Biochemist: The target is a DUF4926 domain-containing protein from Cyanophyceae.

Target sequence: MKPEVFDVVELLEDMPARNLKLGMQGTILEDYGTAYEVEFADDHGATIEMLALKPDQFVVVWRSVTQSWLPVSDQVAAIVEQLPDDRRKQVFEYARSLWSQNKLEKALQ

Starting minibinder: DFISKLTPEQKALARKLMKAIDESRDEEAKSAFEALAAQGDFDFEKFLSSLSKPQLARLFRIFRKNDINIDQVVSKEAFQEMIRRQ

Computed backbone of the complex, before any changes:
Amino acid sequence: MKPEVFDVVELLEDMPARNLKLGMQGTILEDYGTAYEVEFADDHGATIEMLALKPDQFVVVWRSVTQSWLPVSDQVAAIVEQLPDDRRKQVFEYARSLWSQNKLEKALQ
Amino acid sequence: DFISKLTPEQKALARKLMKAIDESRDEEAKSAFEALAAQGDFDFEKFLSSLSKPQLARLFRIFRKNDINIDQVVSKEAFQEMIRRQ
């Protein structure tokens, strides 16, 4: 899925030189092809920072064309698609562990 | 001219809405939007097309925070075309 202008994205890395932290959300304002201009704004709409980000620095969390949040499962899939096979396997093993824990908790309720 | 075709009430509401968007005043934006939507003849497609990209981003943030659905006033097809043109 290609990021589009007005999508909301979430940072996947800290950028301390720009006072940006992993997990901060911003809005795409321009599509430069290999990079995207993203504005991070405060609660009053004032720009905190604006910079070009590459697609591997963020995950799309809200889509402008549908005006809807992406399910967390789709966000995880987008990250996993950028991982090498050994990391993808680690994600699967962790997900299986969580699945087993959830089934045990439900059985003990 | 889109502005010249508005009634005095619509001009006042549109100005309130634009100011609320610029200042991120959610309740004022919601109130003005709902008042314009209730009139049934306000051209939201042209209004949205007149906004800058930062103004649209702020409007979408307000709508997202307040669960306002743009489909109430603009068709999905027209909205997607407008987004694509930005």
């Amino acid at each position: 899925m290609k990021p589009e202008v007005f999508d909301v994205v979430e940072l996947l890395e800290d950028m301390p030189a720009r006072n940006l932290k992993l997990g901060m959300q911003g809005t795409i304002l321009e599509d430069y092809g290999t990079a995207y201009e993203v504005e991070f704004a405060d609660d009053h709409g004032a720009t905190i920072e604006m910079l070009a980000l590459k697609p591997d620095q963020f995950v799309v969390v809200w889509r402008s064309v549908t005006q809807s949040w992406l399910p967390v499962s789709d966000q995880v899939a987008a990250i996993v698609e950028q991982l090498p096979d050994d990391r993808r396997k680690q994600v699967f093993e962790y997900a299986r562990s969580l699945w087993s824990q959830n089934k045990l908790e439900k059985a003990l309720q | 001219d889109f502005i010249s075709k508005l009634t005095p009430e619509q001009k006042a509401l549109a100005r309130k809405l634009m100011k609320a968007i610029d200042e991120s005043r959610d309740e004022e934006a919601k109130s003005a939007f709902e008042a314009l939507a209730a009139q049934g003849d306000f051209d939201f497609e042209k209004f949205l097309s007149s906004l800058s990209k930062p103004q649209l981003a702020r409007l979408f943030r307000i709508f997202r925070k307040n669960d306002i659905n743009i489909d109430q006033v603009v068709s999905k097809e027209a909205f997607q075309e407008m987004i694509r043109r930005q």

Structural biologist: The structures and effects on binding that follow are all computed predictions, not measurements.

Biochemist: Is Q80L/Q86L in the binder a favourable change?

Structural biologist: No, it is predicted to be unfavourable. L80, in helix 5, rests against target V65, which Q80 only grazes, and terminal L86 keeps the glutamine's contact with target F6. Leucine looks suited to both nonpolar partners, so the contacts don't explain the decline.

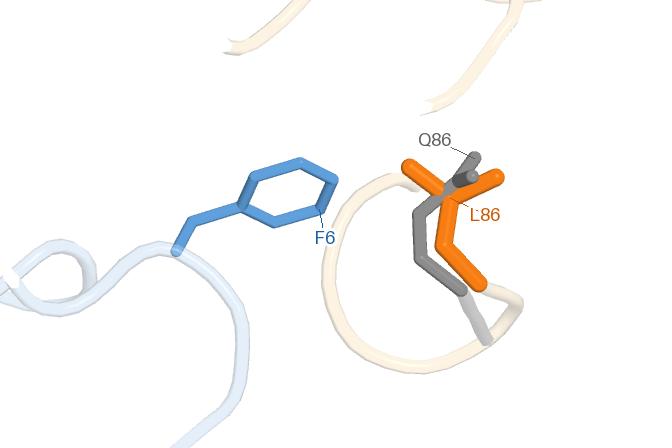
Q86L beside target F6, with the old side chain gray, the new one orange and the target blue. These views use one predicted model apiece and draw its polar contacts as dashes; some don't hold up in repeat predictions, and the text doesn't count them.

Biochemist: L56M/F60H: good idea or bad idea?

Structural biologist: Bad idea; predicted binding drops sharply. In helix 4 of the parent sequence, L56 lies against target F6, and F60 against target F6 and W62. The variant has no reliable placement. Histidine may be too polar for this aromatic patch, though the methionine could contribute.

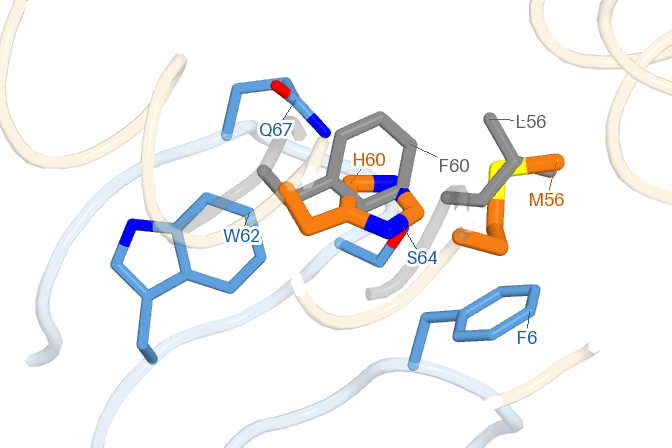
L56M/F60H with target F6, W62, S64 and Q67.

Biochemist: Is F60Y/R64M a stronger binder than the parent sequence, or a weaker one?

Structural biologist: A far weaker one, as modelled. Binder R64, also in helix 4, normally lies against target W62 and W69. Methionine removes its charged, flat tip, while tyrosine adds a hydroxyl to binder F60. Either could explain why no convincing complex emerges.

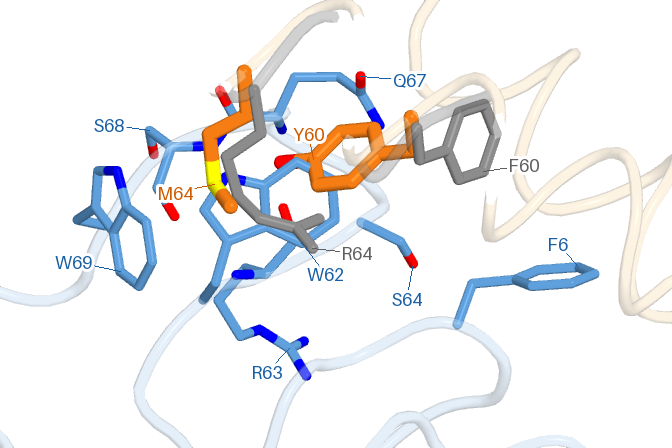
F60Y/R64M laid onto the parent pose, near target F6, W62 and W69.

Biochemist: Any binding benefit from R61S/R64L?

Structural biologist: None. It's a large predicted liability, leaving the binding mode uncertain. Binder R61, in helix 4, only brushes target A41 and G45, whereas R64 meets the target's tryptophans. Arginine can form cation–pi interactions with such rings and leucine cannot, but neither mutation is tested alone.

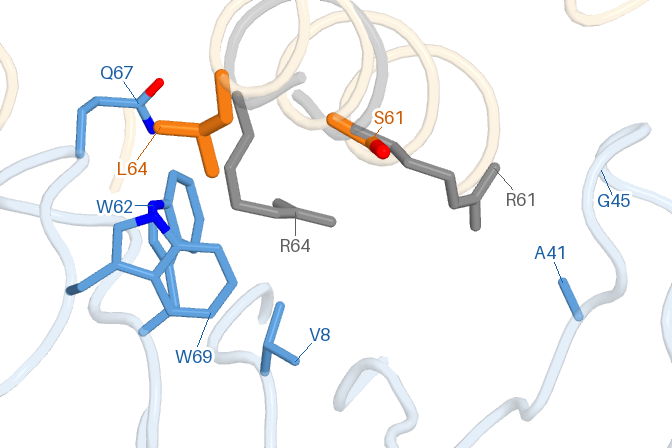
R61S/R64L laid onto the parent pose, near target A41, G45, W62 and W69.

Biochemist: Which direction does affinity move with F60N/R64L?

Structural biologist: Downward, in the prediction. The binder gives up both the ring that meets target F6 and W62 and the arginine beside target W62 and W69. That probably costs aromatic packing, although the variant's position is too uncertain to describe new contacts.

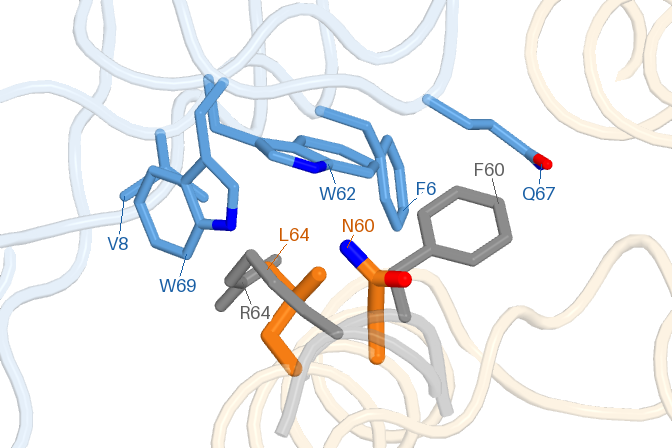
F60N/R64L with target F6, W62 and W69.

Biochemist: Could you say whether K76P/F79L is favourable?

Structural biologist: Yes, it is predicted to be, and it becomes the parent sequence. Both sites are in helix 5. Binder position 76 has no lasting target contact before or after, and L79 touches target Q67 as F79 does. Elsewhere, binder F60 gains target Q67 and binder I83 gains target S64. The smaller leucine, the rigid proline or both may let the helix settle differently.

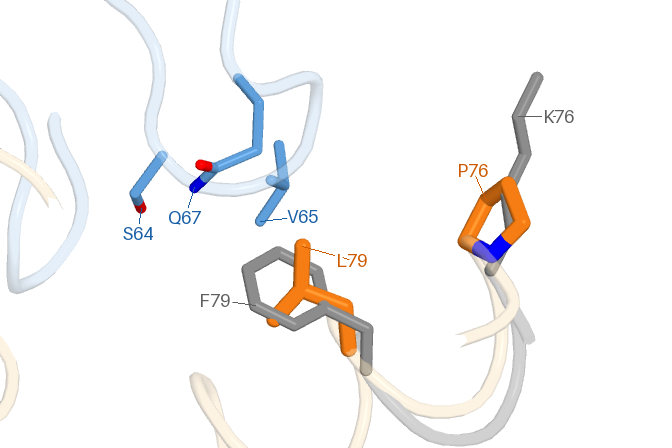
K76P/F79L with target S64, V65 and Q67.

Biochemist: Is R64I/R84K a good idea for binding?

Structural biologist: A bad one; computed affinity falls. Binder I64 still meets target W62 and W69, but K84, in helix 5, loses the arginine's salt bridge to target E4. Binder F60 and I83 also part from target Q67 and V65, respectively. A new hydrogen bond from binder R61 to target T27 apparently doesn't compensate.

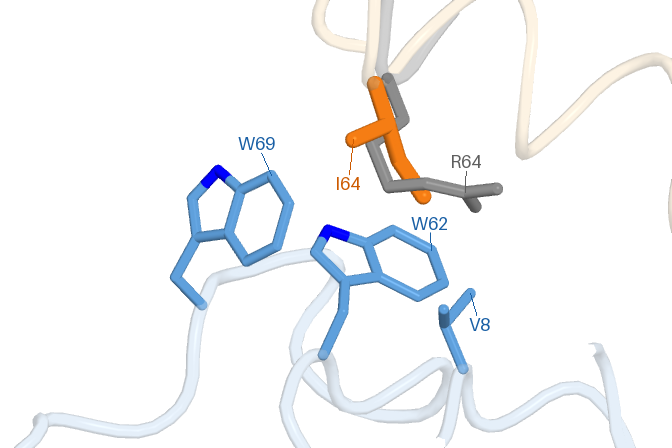
R64I with target V8, W62 and W69.

Biochemist: Which better describes R61K/R64K, stronger or weaker?

Structural biologist: Much weaker, by prediction, with no dependable docking. Both binder positions stay positive, so charge alone seems insufficient. Lysine lacks arginine's flat guanidinium group, which may matter against the target's tryptophans.

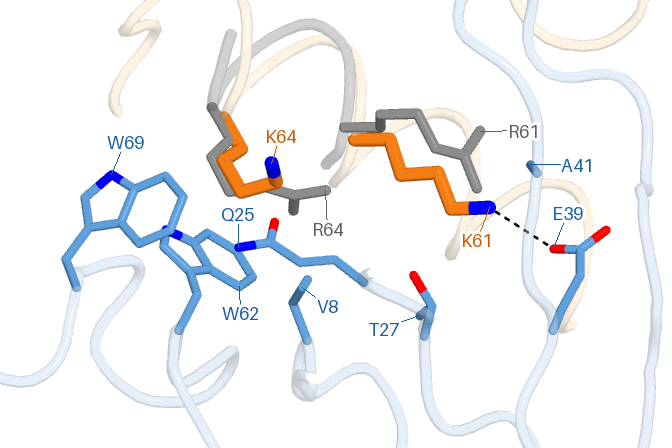
R61K/R64K with target E39, A41, W62 and W69.

Biochemist: Does M18E/F60L bring any benefit?

Structural biologist: None; it is expected to be a serious liability, and its placement is unresolved. Leucine keeps binder position 60 nonpolar but removes the ring contacting target F6, W62 and Q67. Binder M18, in helix 1, has no consistent target contact, though a charge there might disturb the binder itself.

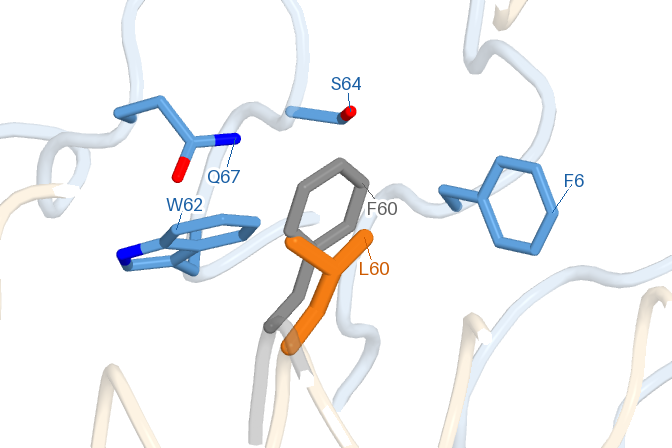
F60L with target F6, W62, S64 and Q67.

Biochemist: Where does affinity go with R64I/K65N?

Structural biologist: Steeply downward, as computed. Binder I64 again touches target W62 and W69, while N65, in helix 4, loses the lysine's glancing contact with target D43. Binder I83 leaves target V65, and binder R84 loses its salt bridge to target E4. Simply touching the tryptophans seems insufficient to preserve the wider interface.

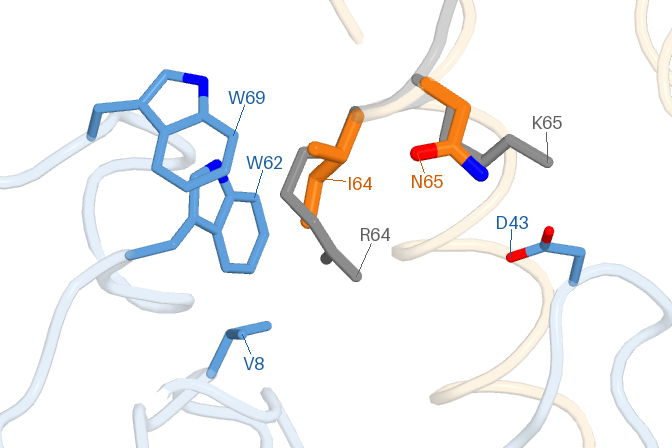
R64I/K65N with target V8, D43, W62 and W69.

Biochemist: Would R64S/I70Q be a favourable change?

Structural biologist: No, the prediction is strongly unfavourable, without a trustworthy bound arrangement. Serine is probably too short to replace binder R64 against the target's tryptophans. Glutamine also puts a polar group where I70, in a binder loop, leans on target Q67.

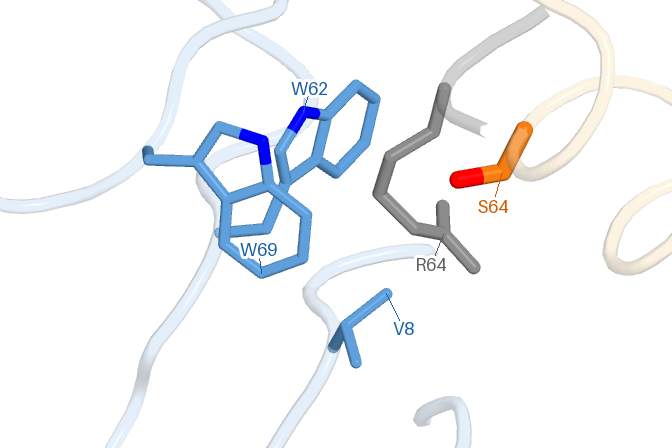
R64S with target V8, W62 and W69.

Biochemist: And E23Q/Q86V, good idea or bad?

Structural biologist: Bad; modelled binding drops a long way, and no clear pose remains. Binder E23, in helix 1, only skims target H44, while binder Q86 rests on target F6. One mutation removes a charge and the other shortens a side chain, but these contacts don't account for so large a loss.

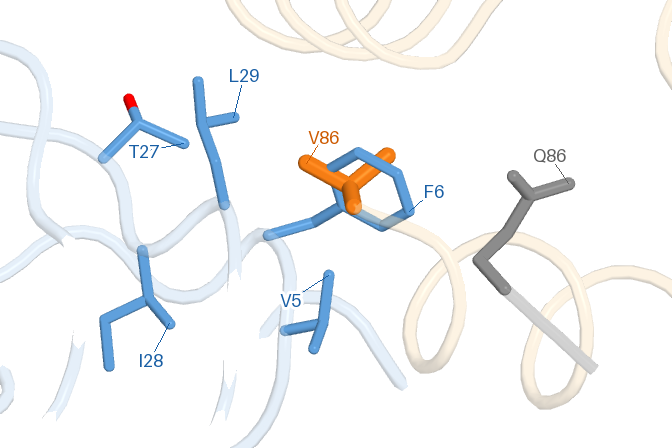
Q86V laid onto the parent pose, near target V5, F6 and L29.

Biochemist: Is F60H/Q86M stronger or weaker than the parent sequence?

Structural biologist: Far weaker in the prediction, and it cannot be placed with confidence. Both original binder residues touch target F6, with F60 also reaching target W62 and Q67. This fits a preference for phenylalanine at 60, although histidine again comes with another mutation.

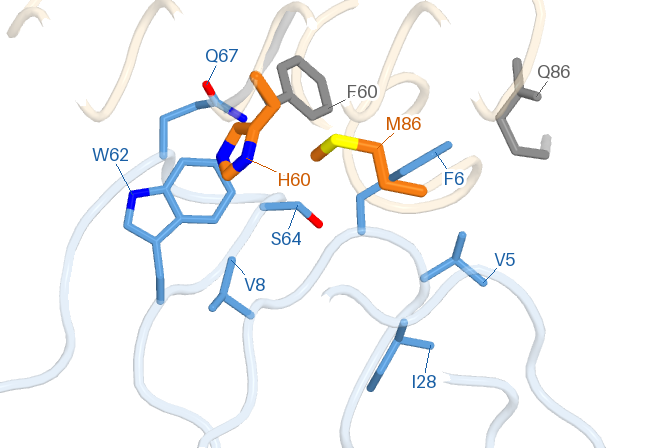
F60H/Q86M laid onto the parent pose, near target F6, W62 and Q67.

Biochemist: Any gain in binding from D71N/Q80R?

Structural biologist: Yes, a predicted benefit, and both mutations join the parent sequence. In the binder loop, D71 has no persistent partner, but N71 hydrogen-bonds to the backbone of target V65 and touches target T66. Binder R80 keeps the contact with target V65 and forms a salt bridge to target E4, despite the nearby positive charge of target R63.

Binder F60 also gains target S64, binder R64 gains target V8, and binder N69 hydrogen-bonds to the backbone of target T66. Together these seem to outweigh binder I83 leaving target S64 and V65, and binder R84 giving up target E4.

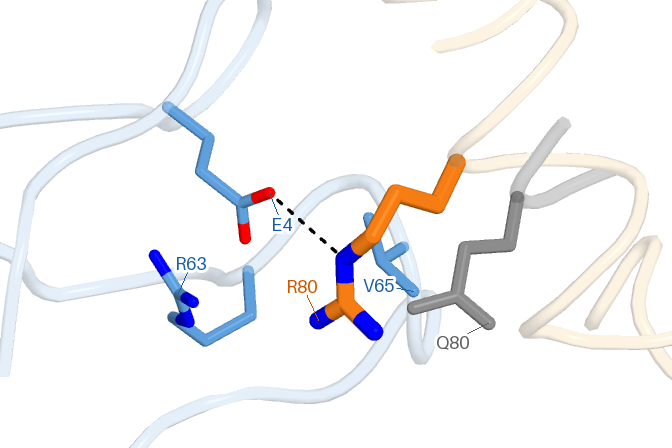
Q80R with target E4, R63 and V65.

Biochemist: Which way does affinity move with A57S/I70L?

Structural biologist: Upward, as modelled, so this becomes the parent sequence. Binder S57, in helix 4, touches target F6 just as the alanine does. Binder L70 stays against target Q67 and adds a backbone hydrogen bond to it. Leucine's different branching may let the loop align better, but the serine could share the credit.

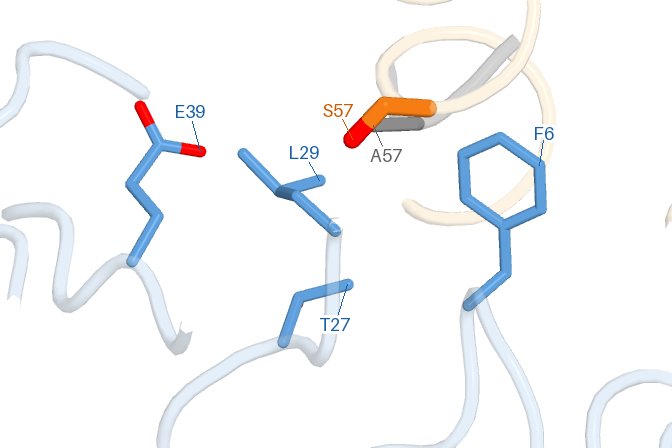
A57S with target F6, T27, L29 and E39.

Biochemist: Is A12R/S24N favourable for binding?

Structural biologist: It is predicted to be neutral, so the parent sequence stays. Binder position 12, in helix 1, makes no sustained target contact either way. Loop residue N24 just grazes target D43 and H44, where S24 has no regular partner, presumably too lightly to matter.

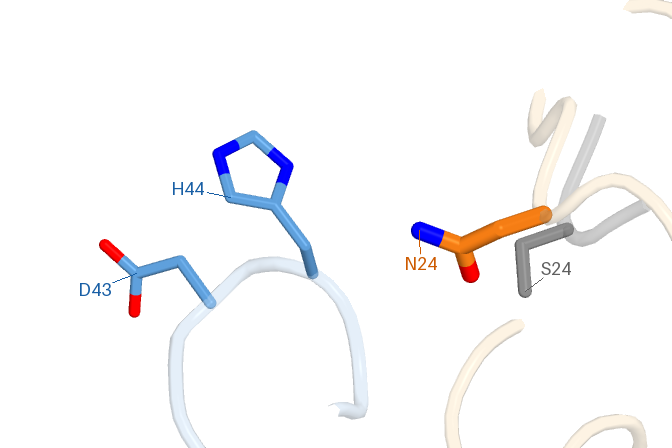
S24N with target D43 and H44.

Biochemist: N66L/R84K: good idea or bad idea?

Structural biologist: Neither, really. Predicted binding holds steady, and the mutations aren't kept. Neither binder position 66, in helix 4, nor 84 engages the target consistently, before or after. With binder R80 now pairing with target E4, R84K has no salt bridge to lose, which may explain the tolerance.

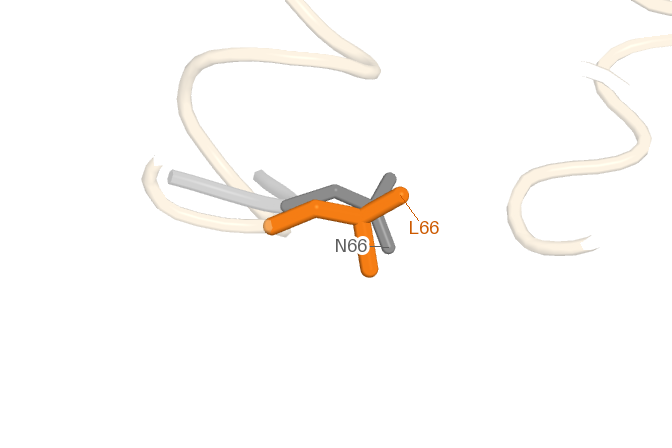
N66L, with no target residue close enough to be drawn.

Biochemist: Does L56F/L79N make a stronger binder or a weaker one?

Structural biologist: A much weaker one, by prediction. Binder F56 keeps the contact with target F6. Binder N79 exchanges leucine's packing against target V65 and Q67 for hydrogen bonds to the backbone of target S64 and V65, while binder N71 loses target T66.

There are gains too: binder R61 meets target G45, binder I83 meets target V65, and binder K65 hydrogen-bonds to the backbone of target D43. The contacts therefore don't readily explain the drop; crowding at 56 or the cost of burying an amide at 79 might.

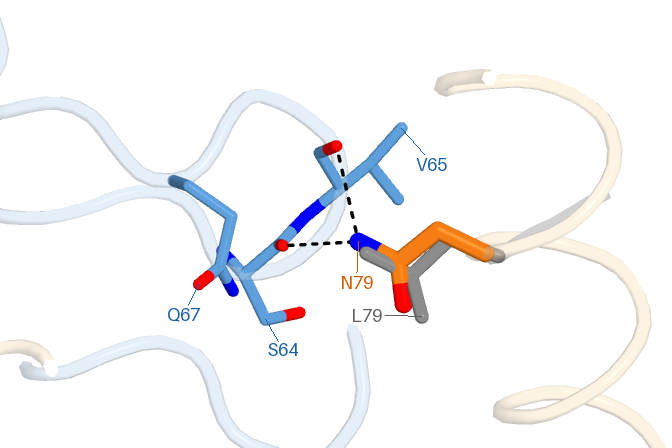
L79N with target S64, V65 and Q67.

Biochemist: Which design is best overall?

Structural biologist: The one carrying A57S/I70L/D71N/K76P/F79L/Q80R. It is predicted to bind far better than the start, with a confidently modelled interface.

Final sequence: DFISKLTPEQKALARKLMKAIDESRDEEAKSAFEALAAQGDFDFEKFLSSLSKPQLSRLFRIFRKNDINLNQVVSPEALREMIRRQ

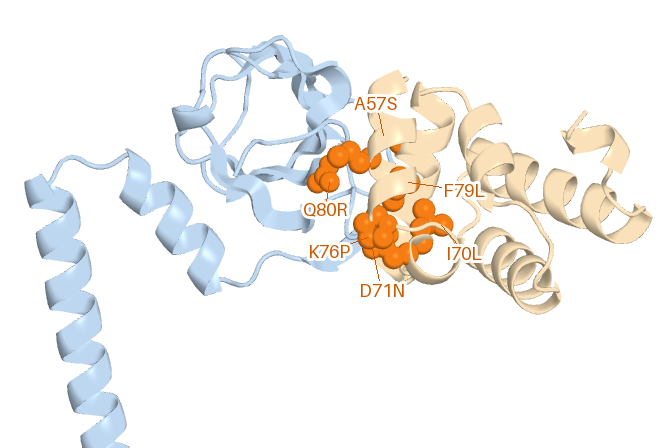
The whole final complex, with the target pale blue, the binder pale orange and side chains that differ from the start as orange spheres.

Biochemist: So what does this target want from a binder?

Structural biologist: The predictions favour a helix covering target F6, W62 and W69, with leucine at binder position 56, phenylalanine at 60 and arginine at 64. Binder S57, I83 and Q86 help surround target F6. Positive side chains suit the nearby acids: binder K53, R61 and R80 pair with target E30, E39 and E4, respectively.

They also favour a binder loop, N69, L70 and N71, that hydrogen-bonds along target V65 to Q67, supported by a nonpolar leucine at binder position 79. They argue against replacing binder F60 or R64, even conservatively, and give no support to a hydrophobic replacement for Q86 or a polar one for L79. Because the mutations all come in pairs, these preferences for individual positions remain inferences.